Side-chain substitutions in a nanobody against a Flavobacterium heavy-metal-associated domain protein

The surface covered by this nanobody consisted of one side of a helix, the edge of a strand and the neighbouring loops of a heavy-metal-associated domain-containing protein from Flavobacterium. It presented a phenylalanine, exposed backbone groups, and a mix of lysines and acidic residues. Nothing was measured: all structures and effects on binding were computed by a model.

Target sequence: MKNLFLGMLLLVVTLSTQAQDKKNKNAKYTIAVNGNCEQCQRRIQKAAFSVDGVKMANWNIETHKLEVTINEEKTSVGEVKKTVAKVGHDAGEVRATKESYDNLHHCCQYVREEPIK

Starting nanobody sequence: QVQLVETGGGLVQPGGSLRLSCTASGFSISMYYMNWVRQAPGKGLEWLSGINQGTGRTYYADSVKGRFTISRDNAKNTLYLQMNSLQPDDTAVYFCAKGGGVIGTNPGQMGLSIWGQGTQVTVSS

A model of the two together, with the target as the first chain:
Amino acid sequence: MKNLFLGMLLLVVTLSTQAQDKKNKNAKYTIAVNGNCEQCQRRIQKAAFSVDGVKMANWNIETHKLEVTINEEKTSVGEVKKTVAKVGHDAGEVRATKESYDNLHHCCQYVREEPIK
Amino acid sequence: QVQLVETGGGLVQPGGSLRLSCTASGFSISMYYMNWVRQAPGKGLEWLSGINQGTGRTYYADSVKGRFTISRDNAKNTLYLQMNSLQPDDTAVYFCAKGGGVIGTNPGQMGLSIWGQGTQVTVSS
């Protein structure tokens, strides 16, 4: 009488080091944002701050770069881009809607490039 | 009509102190996460401090921690920022801003929807 059961493959796949995704509470990003004036600067920066988790927003009129500091536990750079685009300003790959762009004051209507598909 | 009005700015020497006030109308500050934000000349917006509407817990950006103190008087519907040990790079327009009523732990991460017109603080010798 044999009770020879081959032991399970108890090769424990406990070695899955689940890299714990530590969100950066002070993540810094630079986003290309179209615009041309101080009214654009105010609009872009306040739009960024309307997003939960934004700690700093600085859009440079000369370089057209928006620098943001964000808490990635609350938001992402993608959410900032979407929100800036909703107020009329193309942000990275996110285009402002025709409506939001057309609602800009005439002298704030920057030149737009063709969409990237 | 919803409005925030900042007062108390001015010219101060390095090392000096100022207390800013922000009076709200059209809503109760006790219902919302209230914040201070500044804009240095030629720079963007920087969140400084917030106070939780429920717990009264206060939060500060690292750049001002230990020097600035946020407080409120709900009966006067007024938010305060006590600023000590002021330096030239504290020169800015200071805004108060209404956040949401969301249960968050870090006020700099609350969307800001209503802003005051700002008060100028100039730190110069």
């Amino acid at each position: 009488m044999k009770n020879l059961f081959l032991g399970m493959l108890l090769l424990v796949v406990t070695l899955s080091t689940q890299a714990q995704d530590k969100k950066n509470k002070n993540a810094k990003y630079t986003i290309a944002v179209n615009g041309n004036c101080e009214q654009c600067q105010r609009r872009i920066q306040k739009a960024a701050f309307s997003v939960d988790g934004v700690k700093m927003a600085n859009w440079n009129i000369e370089t057209h770069k928006l620098e943001v500091t964000i808490n990635e536990e609350k938001t992402s750079v993608g959410e900032v881009k979407k929100t800036v685009a909703k107020v009329g300003h193309d942000a990275g790959e996110v285009r402002a809607t025709k409506e939001s762009y057309d609602n800009l004051h005439h002298c704030c209507q920057y030149v737009r490039e063709e969409p990237i598909k | 009509q919803v409005q925030l009005v900042e007062t108390g700015g001015g010219l101060v020497q390095p090392g000096g102190s100022l207390r800013l006030s922000c009076t709200a109308s059209g809503f109760s500050i006790s219902m919302y996460y209230m914040n201070w934000v500044r804009q240095a000349p030629g720079k963007g917006l920087e969140w400084l401090s917030g106070i939780n509407q429920g717990t009264g817990r206060t939060y500060y950006a690292d750049s001002v921690k230990g020097r600035f103190t946020i407080s409120r008087d709900n009966a006067k519907n007024t938010l305060y920022l006590q600023m000590n040990s002021l330096q030239p790079d504290d020169t800015a327009v200071y805004f108060c801003a209404k956040g949401g009523g969301v249960i968050g732990t870090n006020p700099g991460q609350m969307g800001l929807s209503i802003w005051g017109q700002g008060t100028q603080v100039t730190v110069s010798s």

Numbering here is sequential along each chain and follows no antibody scheme. In the starting model, the nanobody's framework residues L45 and W47 formed backbone hydrogen bonds with target A57 and K55, and the backbone of its G44 bonded to target N58. Binder L45, W47 and W115 gathered around target F49. In CDR3, Q109 lay against target K55, while the backbones of G111 and L112 bonded to target D52 and F49, respectively. Each step was made on the best design so far, called the baseline, and compared with it.

Step 1, G54N/G108E/Q109D, left the baseline predicted to be by far the better binder. Neither binder G54 in CDR2 nor G108 in CDR3 had held a steady contact, whereas Q109 had rested on target K55. The variant could not be placed reliably on the target, and none of the three substitutions could be blamed individually. All were dropped.

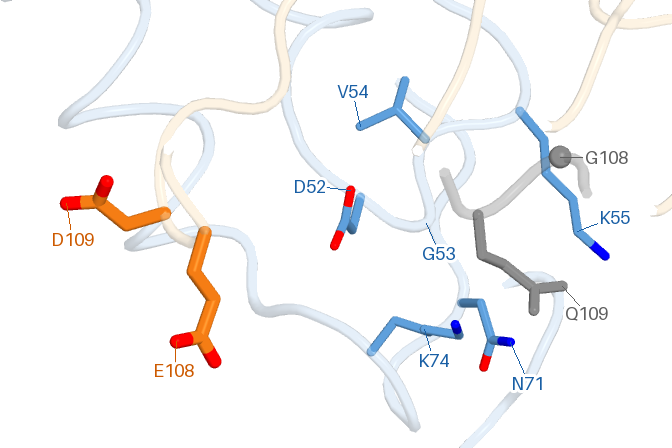
Q109D and G108E overlaid on the earlier pose near target D52, K55, N71 and K74, with old side chains gray, new ones orange and target residues blue. The close-ups each come from a single predicted structure, whose polar contacts are dashed; only those that persist from model to model count as bonds in the text.

In step 2, L112F produced much looser predicted binding and was discarded. Binder L112 had shared a backbone hydrogen bond with target F49. Phenylalanine can make the same bond, so the bulk of its ring may have been the difficulty, although there was no dependable model of the complex to confirm that.

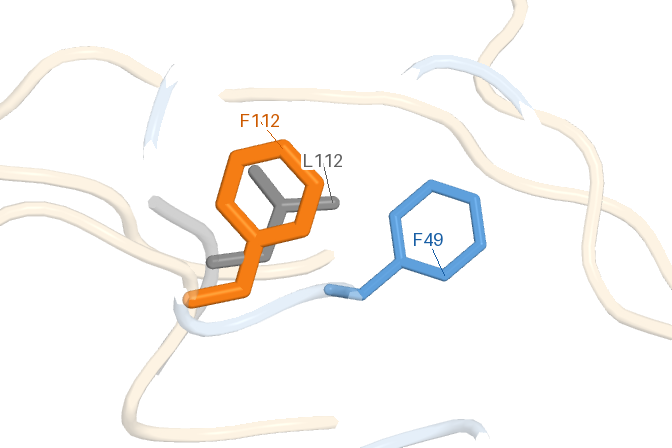
L112F beside target F49.

In the G111D variant of step 3, the nanobody's modelled hold was far weaker, so glycine stayed. The backbone of binder G111 had bonded to target D52, and with aspartate no clear binding mode emerged. Repulsion between the two acids was possible, but so was a simple lack of room for a side chain.

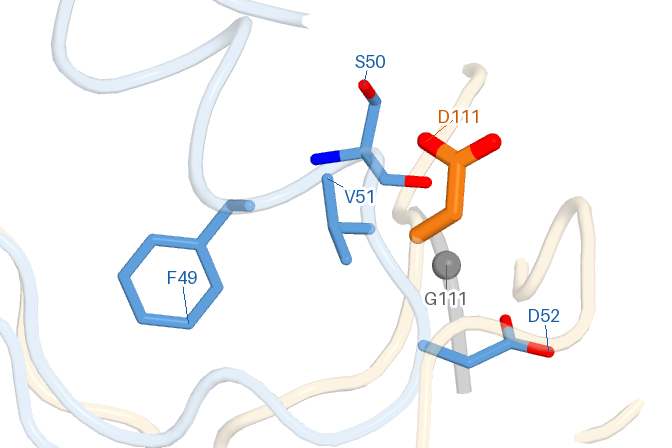
G111D overlaid on the earlier pose, with target F49, S50, V51 and D52.

After G104N/G111D in step 4, predicted binding was far worse than the baseline's, and the pair was rejected. Binder G104 had made no lasting contact, and changing it did not restore a credible complex. The aspartate at 111 was probably enough to explain the result.

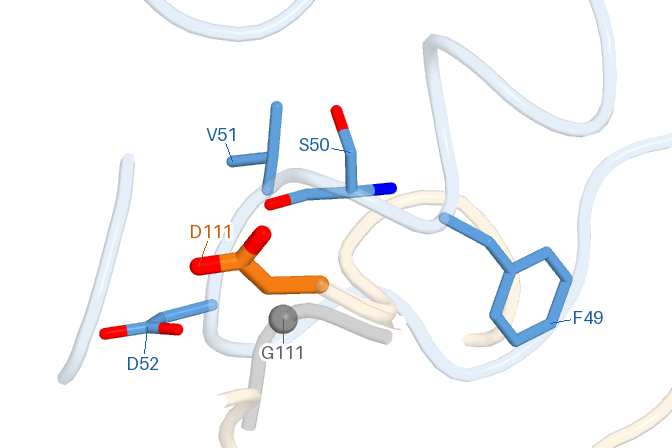
G111D from step 4 superposed on the earlier pose, beside target F49 through D52.

The computed effect of N106Y in step 5 was about neutral. Neither asparagine nor tyrosine at this CDR3 position engaged the target consistently, so the ring apparently added nothing to the interface. The starting design remained the baseline.

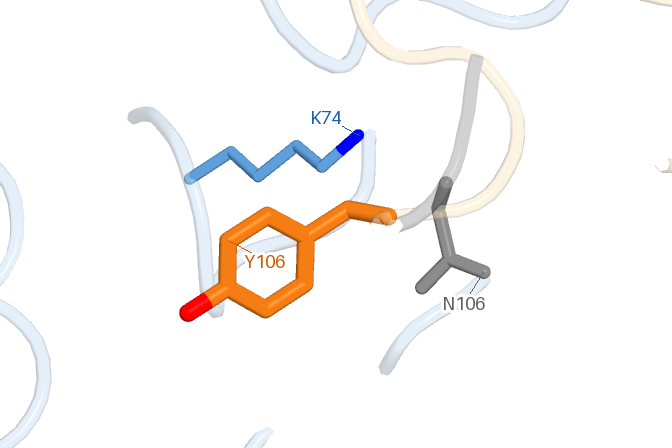
N106Y near target K74, with the old binder overlaid on the new pose.

Step 6, G108R, was a predicted gain for binding and became the baseline. The contacts did not explain it, since neither residue had a steady partner on the target. Replacing glycine narrows the shapes a loop can adopt, so an indirect effect on CDR3 was one possibility.

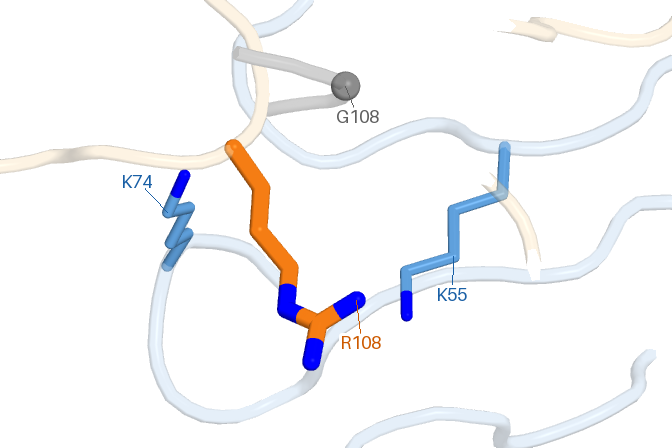
G108R near target K55 and K74, with the old binder overlaid on the new pose.

With G111A in step 7, the baseline was expected to remain much the better binder and was kept. Binder G111 had only grazed target F49, S50, V51 and D52 in this background, yet one added methyl group left the complex poorly defined. Alanine is uncharged, which suggested that the position needed glycine for its small size or its unusual backbone angles.

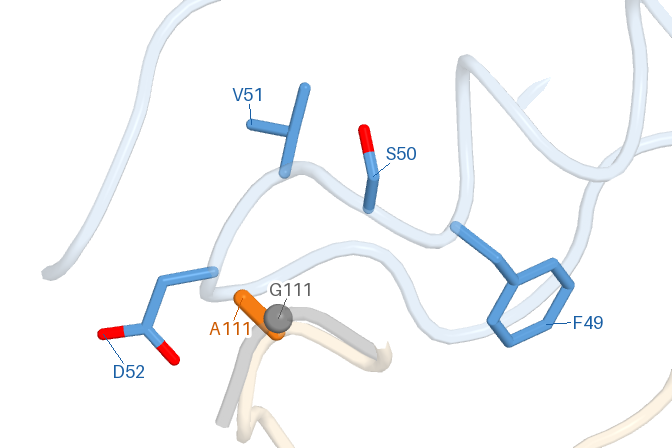
G111A alongside target F49, S50, V51 and D52.

In step 8, R108E/Q109N gave roughly equivalent predicted binding and was not carried forward. Neither binder R108 nor Q109 had a persistent contact in that baseline. The new E108 lay against target K55 and formed a salt bridge with it, while N109 packed against target G53 and V54 and hydrogen-bonded to their backbones. These additions brought no clear benefit, perhaps because polar groups must give up bound water to pair at an interface.

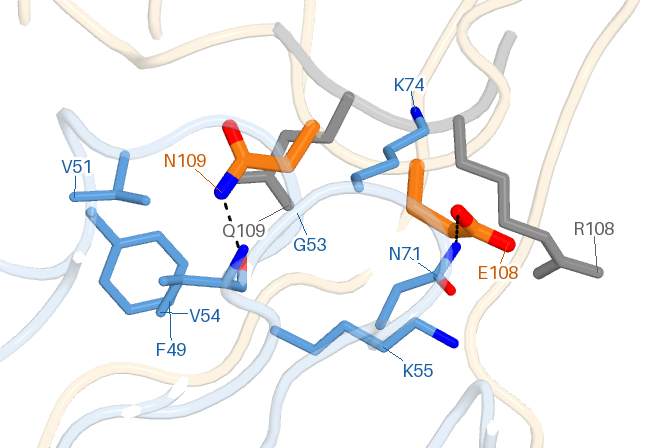
R108E and Q109N, with target residues including G53, V54, K55 and N71.

In step 9, the N106F/P107R/M110V variant had a stronger modelled hold and took over as the baseline. Binder position 106 still lacked a steady partner, R107 lost the faint contact that proline had made with target K74, and V110 brushed target D52 much as methionine had. Nothing in these contacts accounted for the improvement, and the credit belonged to the three substitutions as a set.

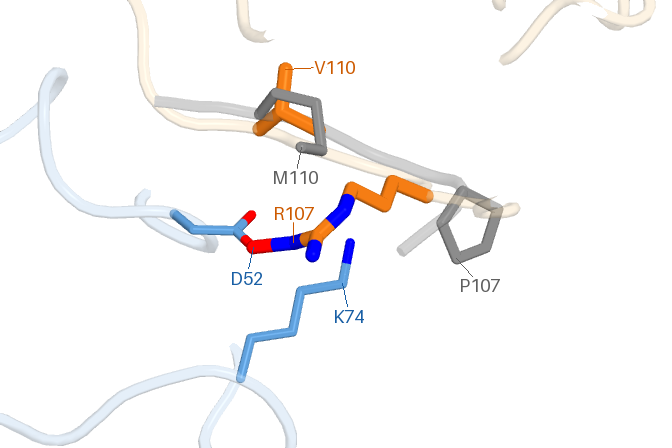
M110V and P107R near target D52 and K74.

After R108E/L112V in step 10, computed binding was better than the baseline's, and both substitutions were kept. Where binder R108 had found no partner, E108 packed against target K55, formed a salt bridge with it and hydrogen-bonded to target N71. An acid plausibly suited this lysine-rich patch. Binder V112 kept the backbone bond to target F49 but gave up leucine's packing there.

Elsewhere, binder V37 now met target F49, binder L45 reached target K46, and binder Q109 bonded to the backbone of F49. The smaller valine may have let the framework settle closer. Neither substitution was tried alone, however, and E108 had already appeared in one much poorer variant and one neutral one, so its value seemed to depend on its neighbours.

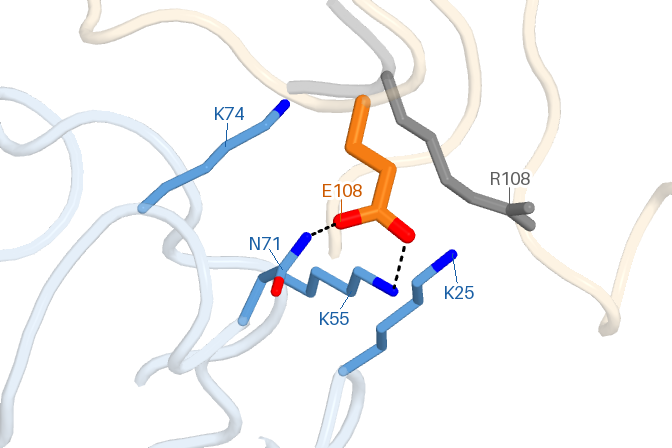
R108E with target K25, K55, N71 and K74.

The predicted effect of F106Y in step 11 was essentially neutral, so phenylalanine stayed. By this point binder F106 rested against target K74, whereas tyrosine only skimmed K74 and D52. Losing that packing at no clear cost suggested that it contributed little.

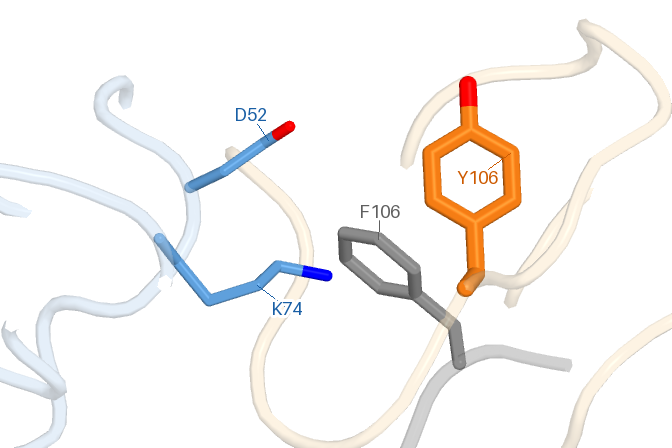
F106Y near target D52 and K74.

Step 12, E108D/G111A, was a large predicted loss for binding and was set aside. Binder E108 had engaged target K55 and N71, and G111 had bonded to target D52, but the variant had no trustworthy placement. The shorter acid might have reached its partners less well, though G111A alone had already caused a large drop.

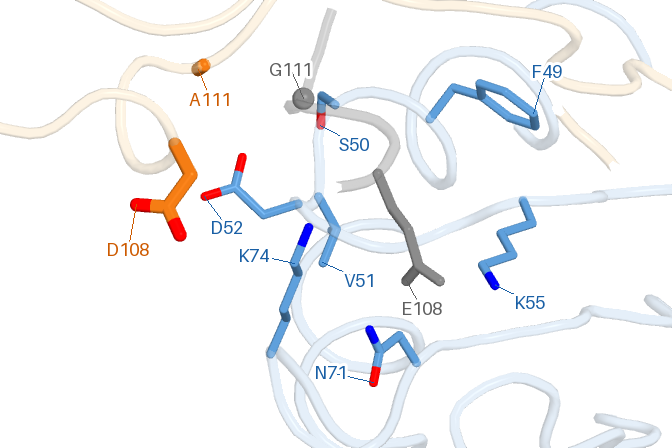
E108D and G111A overlaid on the earlier pose, with target F49 through D52, K55, N71 and K74.

With F106G/R107D in step 13, the baseline was predicted to be outperformed, and the variant replaced it. Binder G106 gave up the ring's packing against target K74. In exchange, D107 made a salt bridge and a backbone hydrogen bond with that lysine, which arginine had scarcely reached, and the backbone of binder Q109 also bonded to K74. Swapping a positive charge for a negative one beside a lysine probably helped, even with target E73 close to the new acid. Glycine may also have let the loop turn more easily, and the two effects were not separated.

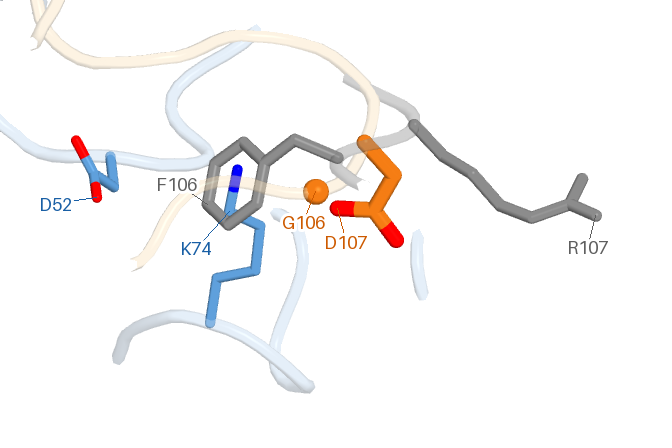
R107D and F106G near target D52 and K74.

In step 14, G111M/V112S produced far looser computed binding and was rejected. These two binder positions had supplied backbone bonds to target D52 and F49, and the variant had no settled position on the target. Losing glycine could have sufficed, so the effect of serine remained unknown.

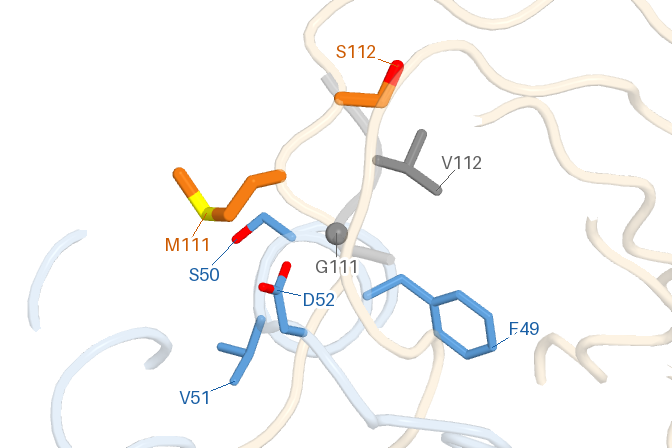
G111M and V112S overlaid on the earlier pose, with target F49 through D52.

In the Q109Y/V110Y/G111I variant of step 15, the predicted hold was much weaker, and the baseline stood. Binder Q109 had been hydrogen-bonding to the backbones of target F49, G53 and V54, while V110 only brushed target D52 and K74. Tyrosine would be unlikely to reproduce the glutamine's network, but no reliable complex was obtained, and isoleucine at 111 offered an explanation by itself.

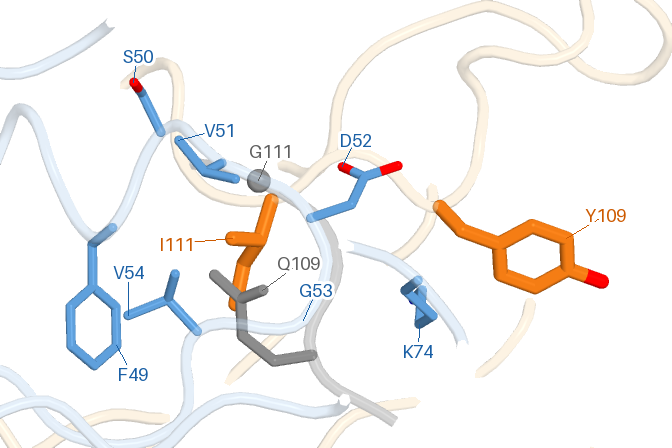
Q109Y and G111I overlaid on the earlier pose, with target F49 through V54 and K74.

After G111H in step 16, modelled binding was far worse than the baseline's, and glycine was retained. The pose in which binder G111 bonded to target D52 gave way to an uncertain one. Histidine thus behaved like aspartate and alanine, consistent with a site that had no tolerance for a side chain.

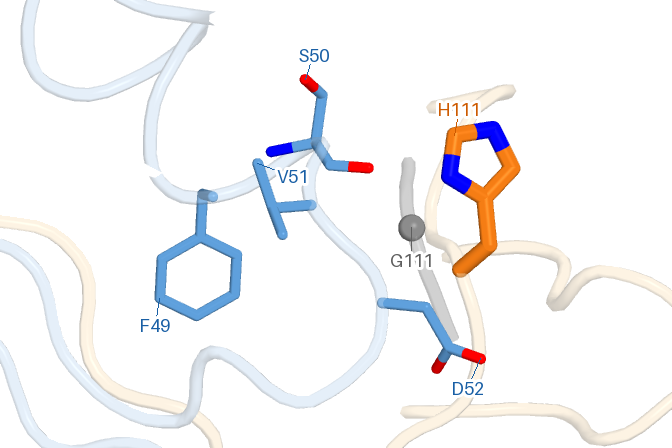
G111H beside target F49, S50, V51 and D52.

The best design overall was the one from step 13, predicted to bind far better than the start and modelled with a confident interface. It differed from the start by N106G/P107D/G108E/M110V/L112V.

Final nanobody sequence: QVQLVETGGGLVQPGGSLRLSCTASGFSISMYYMNWVRQAPGKGLEWLSGINQGTGRTYYADSVKGRFTISRDNAKNTLYLQMNSLQPDDTAVYFCAKGGGVIGTGDEQVGVSIWGQGTQVTVSS

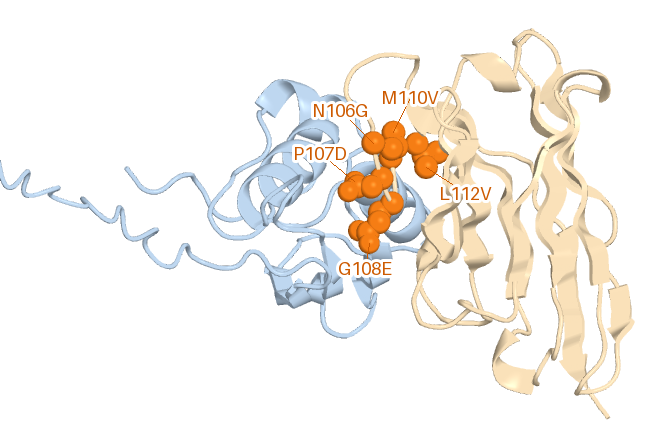
The whole final complex, with the target pale blue, the binder pale orange and side chains that differ from the start as orange spheres.

For this target, the predictions favored a hydrophobic framework face, with binder V37, L45, W47 and W115 around target F49 and backbone bonds from binder G44, L45 and W47 to the target strand. Those positions were never varied, so their role was inferred from contacts alone. In CDR3, the preferred combination had acids at 107 and 108 facing target K74 and K55, glutamine at 109 bonding to the target backbone, glycine at 111 beside target D52, and a compact aliphatic residue at 112. Binder position 106 did not need a ring, and 110 made little contact. The clearest things to avoid were phenylalanine at 112 and any replacement of G111, since every variant lacking that glycine was predicted to bind far worse.